# Mutations in a minibinder against a PilZ domain-containing protein

The target was a PilZ domain-containing protein from Halomonadaceae.

Target sequence: MTGTWKPEDGEQRDEYRIAGRIVADLQVADGVGDEPPRWLRCRTRDISASGLSVTADEPVVEGALLNLKVTVDDSAVHSLLTEVRSCREWADGFWRVGLAVLDTGDDSLPAWKETVAILLEA

Starting binder sequence: QRSPIRRFFQKLKAAFNFLRRNVGSPDFESIVEAAKRYFISILYYFFDSGIIDADEFYRLRRLLLRALSNVQNERERAKAAQ

The two are predicted to dock like this:
């Protein structure tokens, strides 16, 4: 028996509703030295207390440490440090990216966890 | 206050990005080893000073080693491509 199924339709429907409330910008290039900062707008597909799954229109390096800015309901902003845990081609020209939110010892992770709890209970 | 751990992550991110920009450097391997020694010594200092406990030390060391391994893998892929 497979025993490790992914979530049901109900959870996927909640995912779509939540994705419309979230704008995710992933910093794919820092602005240190001669290189200007570059942010990649991603579509959020799934969120949790520890991470996000997003769709990007360019690949990112697995294991990269990237800043993530998440804007919720066009108002609340979360600045998070993430690790790229996976990057797989989803469709031609699009990649599904798994991001783990790192615990940097400040308020960023607790604040994110509170926001996720609110979003998933709504 | 979580300043030392936050600064550790800021430095690690900066080092990671520097290494990614320099995967073609003939000095790459020695730079990676120097970065590894530097960050590991910081983790030992944090542990000895009580800033982190054993579980946090293990978690941070694993993250550090994984980040450096990922940069080395990126270099290997770049070499295999050309």
């Amino acid at each position: 028996m497979t025993g490790t199924w992914k979530p049901e339709d109900g959870e996927q429907r909640d995912e779509y509703r939540i994705a419309g409330r979230i704008v995710a910008d992933l910093q794919v290039a820092d602005g240190v030295g001669d290189e200007p900062p570059r942010w990649l707008r991603c579509r959020t597909r799934d969120i949790s207390a520890s991470g996000l799954s997003v769709t990007a229109d360019e690949p990112v390096v697995e294991g990269a440490l990237l800043n993530l800015k998440v804007t919720v309901d066009d108002s609340a902003v979360h600045s998070l440090l993430t690790e790229v845990r996976s990057c797989r081609e989803w469709a031609d020209g699009f990649w599904r990216v798994g991001l783990a939110v790192l615990d940097t010892g400040d308020d960023s992770l607790p604040a994110w966890k509170e926001t996720v709890a609110i979003l998933l209970e709504a | 206050q979580r300043s030392p751990i936050r600064r550790f992550f800021q430095k690690l991110k900066a080092a990671f990005n520097f290494l990614r920009r320099n995967v073609g450097s003939p000095d790459f391997e020695s730079i990676v080893e120097a970065a590894k020694r530097y960050f590991i010594s910081i983790l030992y200092y944090f542990f000895d000073s009580g800033i982190i406990d054993a579980d946090e030390f293990y978690r941070l060391r694993r993250l550090l080693l994984r980040a450096l391994s990922n940069v080395q893998n990126e270099r290997e892929r770049a070499k295999a491509a050309q």

All structures and binding outcomes described here were predicted by computation, and none was measured.

## Round 1: F9Y

F9Y, in the binder's first helix, increased predicted affinity over the starting design. Like the phenylalanine, the tyrosine lay against target L81, L102 and T104, while binder K13 gained a hydrogen bond to the backbone of target L65. A ring with a polar tip may suit this patch, where leucines border a threonine. The variant became the reference, the best design so far and the basis for further mutation.

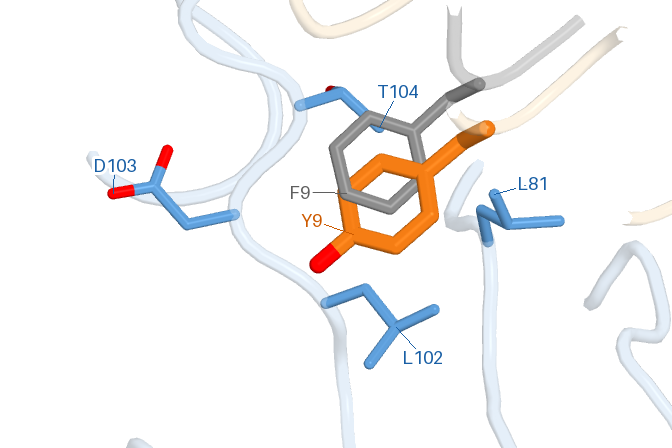
F9Y with target L81, L102, D103 and T104, showing the old side chain in gray, the new one in orange and target residues in blue. In every panel, a dashed line is a polar contact in that particular model; the text counts only contacts that most of the models share.

## Round 2: R2K

R2K left predicted binding essentially unchanged and was not kept. Neither positively charged side chain made lasting contact with the target from this position in the binder's N-terminal loop.

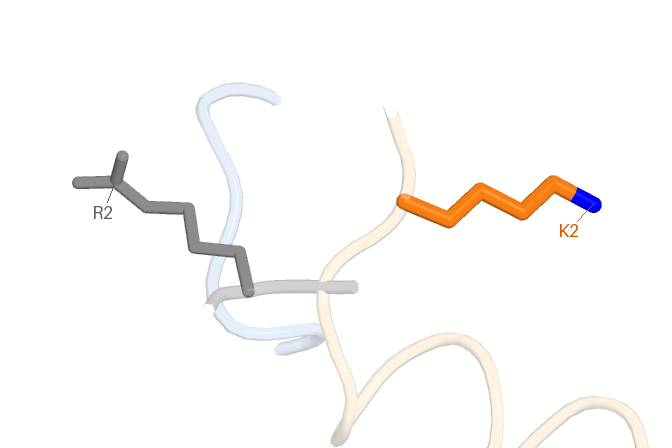
R2K, with the old binder laid onto the new pose and no target residue near enough to draw.

## Round 3: F16M/R20F

With F16M/R20F in helix 1, the modelled interaction got weaker, and the reference stood. Binder F16 had covered target G63 and A64, whereas methionine only grazed L65. The phenylalanine at position 20 kept the arginine's contact with target V61 and took over G63 and A64. Covering that patch from the next helical turn was apparently not enough, though neither mutation could be blamed alone.

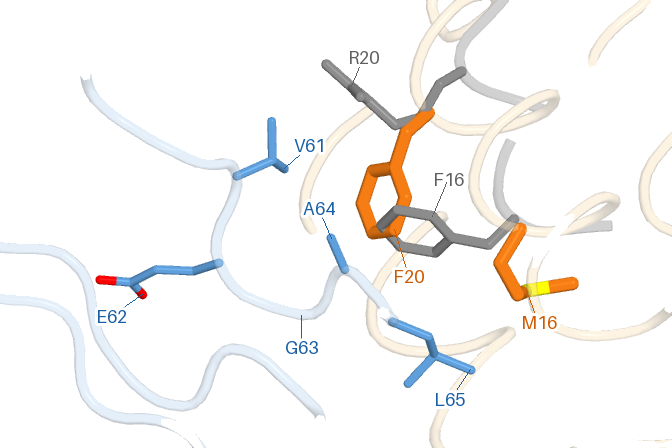
F16M/R20F beside target residues V61 through L65.

## Round 4: I5V/Y9K

The helix 1 pair I5V/Y9K sharply decreased predicted affinity and was discarded. Binder I5 had rested on target T104, and Y9 on L81, L102 and T104, but the variant could not be placed reliably. Trading a ring for a charge beside the leucines was a plausible cause, although the valine may have contributed.

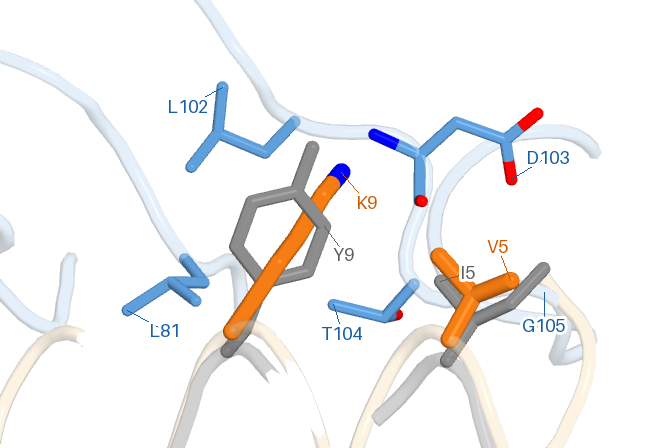
I5V/Y9K laid onto the earlier design's pose, with target L81 and L102 through G105.

## Round 5: R66W

Predicted affinity was about the same with R66W, in helix 3, so arginine stayed. It had formed a salt bridge with target E83 while lying against the like-charged R85. Tryptophan spread across target E62, G63, E83, V84 and R85. Broader packing and relief from repulsion may have offset the loss of both the salt bridge and binder K13's hydrogen bond to target L65.

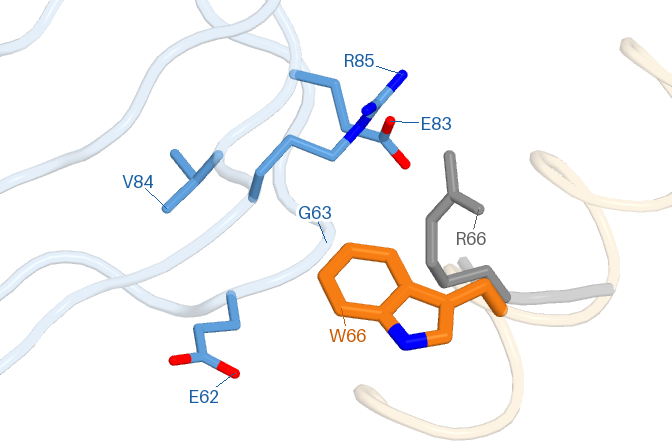
R66W with target E62, G63, E83, V84 and R85.

## Round 6: N70L

N70L, in helix 3, was predicted to destabilize the complex and was dropped. Asparagine had met target E62 and G63, but leucine reached only G63, and binder K13 lost its hydrogen bond to target L65. A bulky nonpolar group probably fitted poorly so close to the target's backbone and an acidic side chain.

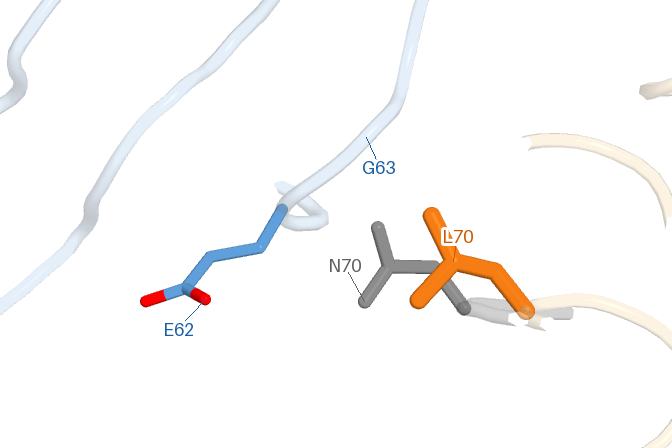
N70L facing target E62 and G63.

## Round 7: E74D

E74D made no appreciable difference to predicted binding and was not adopted. The helix 3 glutamate had only brushed target V61, and the shorter aspartate kept the charge without any persistent contact. That marginal touch seemed to contribute little.

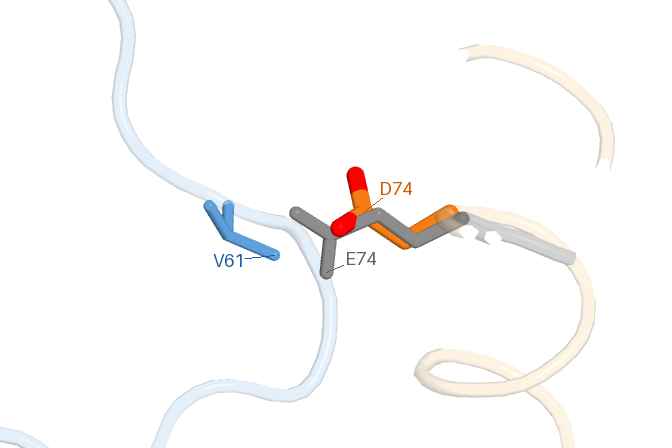
E74D near target V61.

## Round 8: N70P

Predicted binding was weaker with N70P, leaving the reference in place. Where asparagine had packed against target E62 and G63, proline only skimmed these and V61. Binder F16 also came away from target G63, and K13 lost its hydrogen bond to target L65. Proline lacks the amide hydrogen used in helical bonding and may have distorted helix 3.

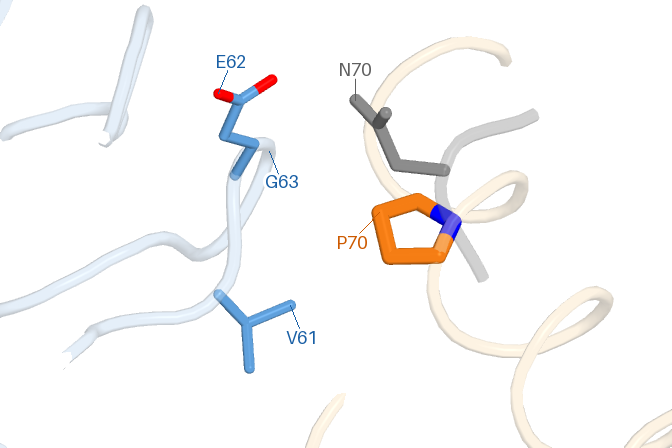
N70P with target V61, E62 and G63.

## Round 9: K13M/F16H

K13M/F16H, in helix 1, lowered predicted affinity and was set aside. Methionine lay against target L65 and L81 but could not replace the lysine's hydrogen bond to the L65 backbone. Histidine retained the phenylalanine's contact with target A64 and gave up G63. This round alone could not separate the two effects.

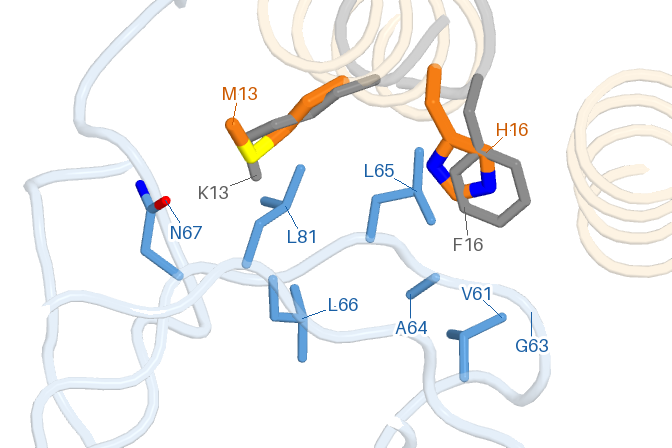
K13M/F16H with target V61, G63 through N67, and L81.

## Round 10: L12P

L12P made the modelled interaction much weaker and was rejected. The leucine had sat against target L65, and with proline no dependable binding arrangement emerged. Besides removing a hydrophobic contact, a proline within helix 1 probably disrupted the segment that presented binder Y9, K13 and F16.

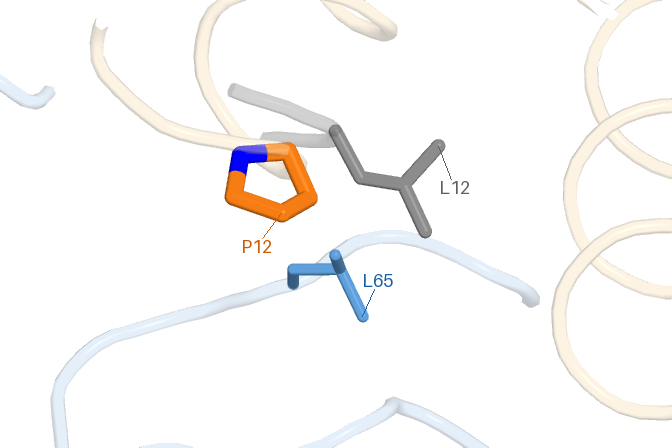
L12P laid onto the earlier design's pose, beside target L65.

## Round 11: N70G

N70G greatly increased predicted affinity and joined F9Y in the reference. Asparagine's packing against target E62 and G63 gave way to glancing contact with V61 and E62. Elsewhere, binder F16 reached target V61 and binder K13 reached target L81, although binder I5 and R6 lost their packing and hydrogen bonds, respectively, with target T104.

Glycine usually costs helix stability, but removing the side chain may have let the binder settle more comfortably against the target. A shortage of room would also fit the results for leucine and proline.

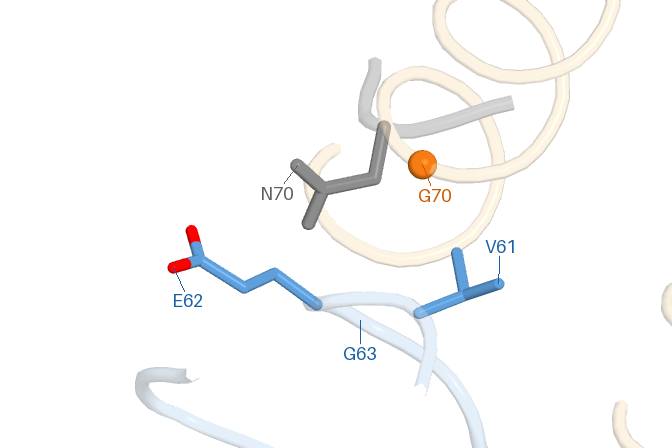
N70G with target V61, E62 and G63.

## Round 12: F16H

F16H on its own left predicted affinity about level with the new reference and was not retained. Phenylalanine had spanned target V61, G63 and A64, whereas histidine touched only A64, and binder Y9 gained contact with target L65. This tolerance pointed toward K13M as the liability in round 9, but only tentatively, since N70G had been added in between.

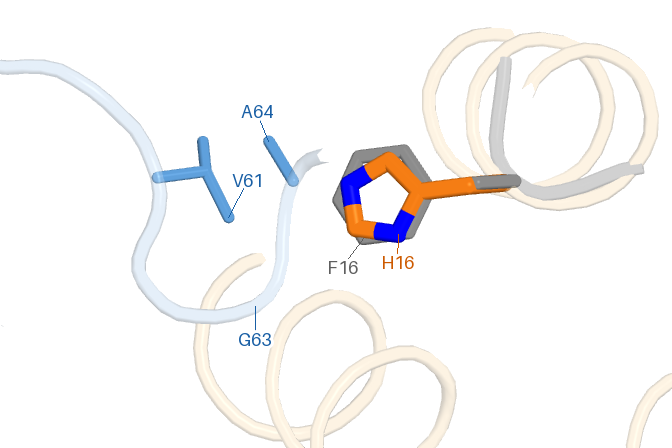
F16H beside target V61, G63 and A64.

## Round 13: I5T/E74M

Predicted affinity was far lower with I5T/E74M, which altered helices 1 and 3, and the pair was abandoned. Binder I5 had lightly touched target D103, and E74 had leaned on target V61. The variant's position on the target was too uncertain for its contacts to explain the loss or implicate either mutation.

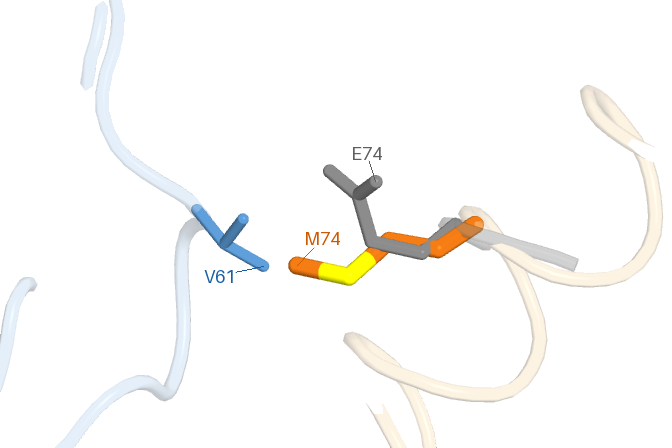
E74M near target V61, with the variant laid onto the earlier design's pose.

## Round 14: S3T

With S3T, in the N-terminal loop, the modelled interaction held steady, and serine remained. Its hydrogen bond to the backbone of target T104 disappeared, and threonine found no regular partner. A bond from a probably mobile terminus, in competition with water, may have been worth little.

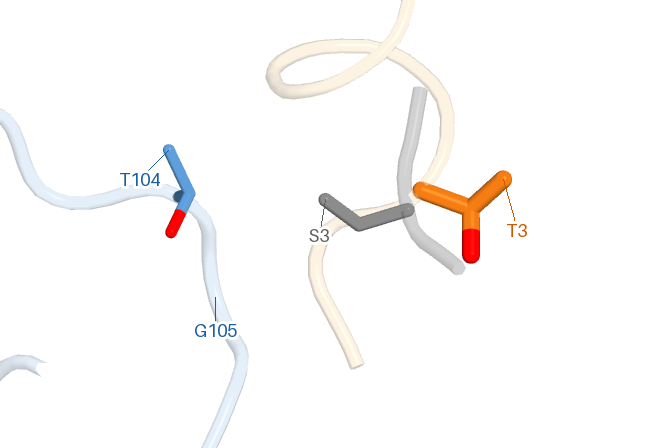
S3T with target T104 and G105.

## Round 15: F16Y

F16Y was predicted to destabilize the complex severely and was not carried forward. Tyrosine kept target A64 but lost V61 and G63. Histidine had shed the same contacts without penalty in round 12, so their loss did not explain the result. Perhaps the added hydroxyl made the side chain too long for a site that could accept a smaller polar ring.

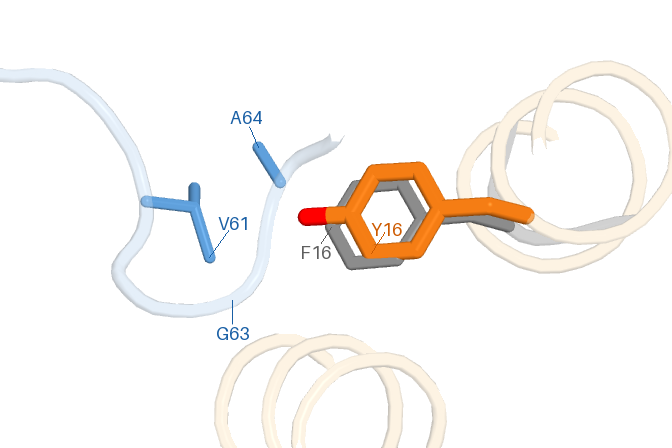
F16Y beside target V61, G63 and A64.

## Round 16: I5T/L63V

I5T/L63V strengthened predicted binding, and both mutations entered the reference. Threonine packed against target T104, where isoleucine had merely grazed D103. In helix 3, valine kept the leucine's contact with target E83 and released L102. Binder R6 regained a backbone-to-backbone hydrogen bond with target T104, while binder S3 and R20 picked up target G105 and V61, respectively.

The smaller side chains may have eased the approach to the target loop around T104, but neither was tested alone. The result also suggested that I5T by itself did not account for round 13.

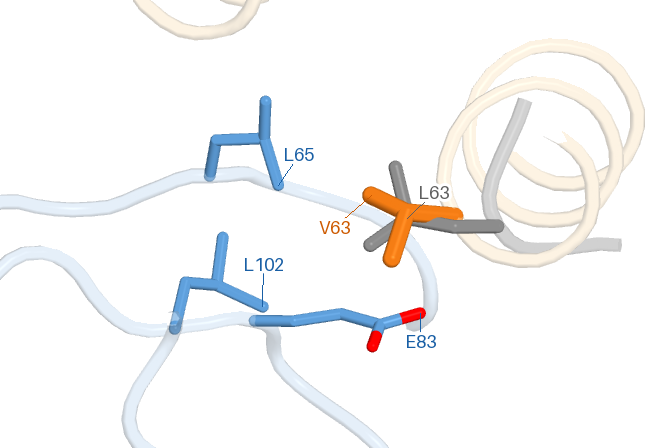
L63V with target L65, E83 and L102.

## Round 17: S69A

S69A had little effect on predicted affinity and was left out. Neither serine nor alanine engaged the target consistently from this helix 3 position. Binder R20 lost its contact with target V61, apparently at little cost.

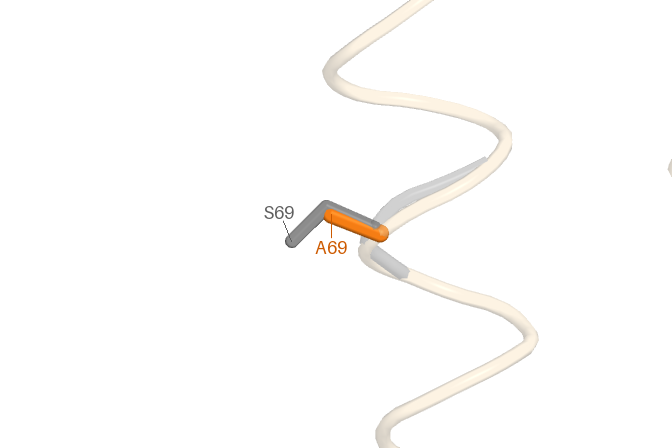
S69A, with no target residue close enough to draw.

## Round 18: R77E

The modelled interaction became far weaker with R77E, in helix 3, so arginine was retained. Neither side chain had a stable target contact, yet binder R20 and E74 both withdrew from target V61. These changes hardly explained so large an effect. The reversed charge may have repelled acidic target residues such as E62 from a distance, or unsettled the helix near binder E74.

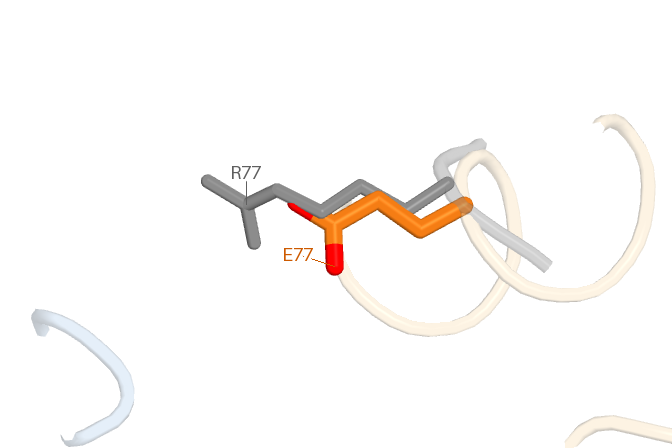
R77E, with no target residue close enough to draw.

## Round 19: D55K

D55K, also in helix 3, caused a large decrease in predicted affinity and was not kept. Aspartate had made no sustained target contact. Lysine packed against target A29 and D30, formed a backbone-to-backbone hydrogen bond with D30 and made a salt bridge with E35. However, the binder shifted, and its T5 packing and R6 backbone hydrogen bond at target T104 were lost. The new contacts seemed to belong to a less favorable placement overall.

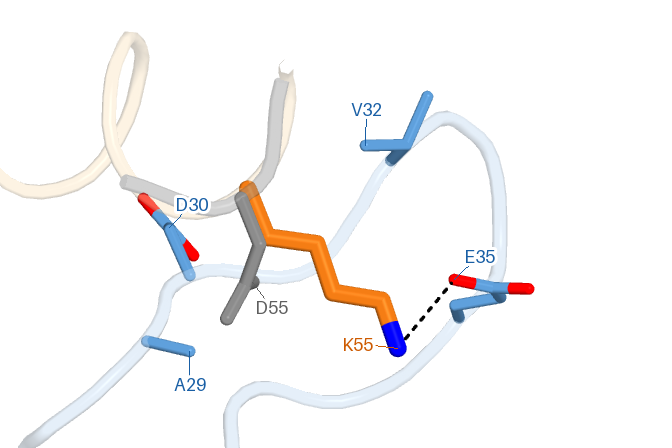
D55K with target A29, D30, V32 and E35, the old binder laid onto the new pose.

## The final design: I5T/F9Y/L63V/N70G

The best design was the reference established in round 16. Its predicted binding was far stronger than that of the starting design, and its interface was modelled with confidence.

Final binder sequence: QRSPTRRFYQKLKAAFNFLRRNVGSPDFESIVEAAKRYFISILYYFFDSGIIDADEFYRLRRVLLRALSGVQNERERAKAAQ

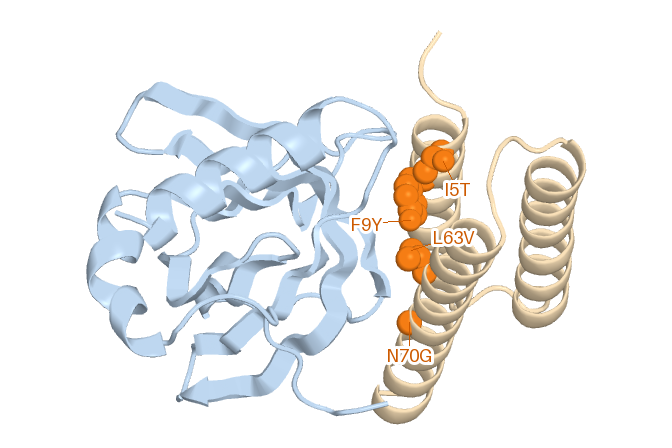
The whole final complex, with the target in pale blue, the binder in pale orange and side chains that differ from the start as orange spheres.

## What this target wants from a binder

The predictions favored an unbroken helix 1 laid across the target's hydrophobic strand residues. On the binder, this meant an aromatic ring at position 9, preferably tyrosine, against target L81 and L102, and leucine at 12 against L65. Position 16 suited phenylalanine over target V61, G63 and A64, tolerating histidine but not tyrosine.

Polar contacts bordered this core. Binder K13 and N17 engaged target D30, while binder R6 paired with target D106 and hydrogen-bonded to the T104 backbone.

On helix 3, the clearest preference was for glycine at position 70, opposite target V61 and E62. Valine at binder position 63 was favored together with threonine at 5, and position 66 accepted either arginine or tryptophan beside target E83 and R85. Conservative changes at binder positions 2, 3, 69 and 74 made little difference.

The predictions argued against proline in either contacting helix, leucine at position 70 and, less certainly, lysine at 9. They also disfavored reversing the charge of binder D55 or R77, even though neither residue was in steady contact with the target.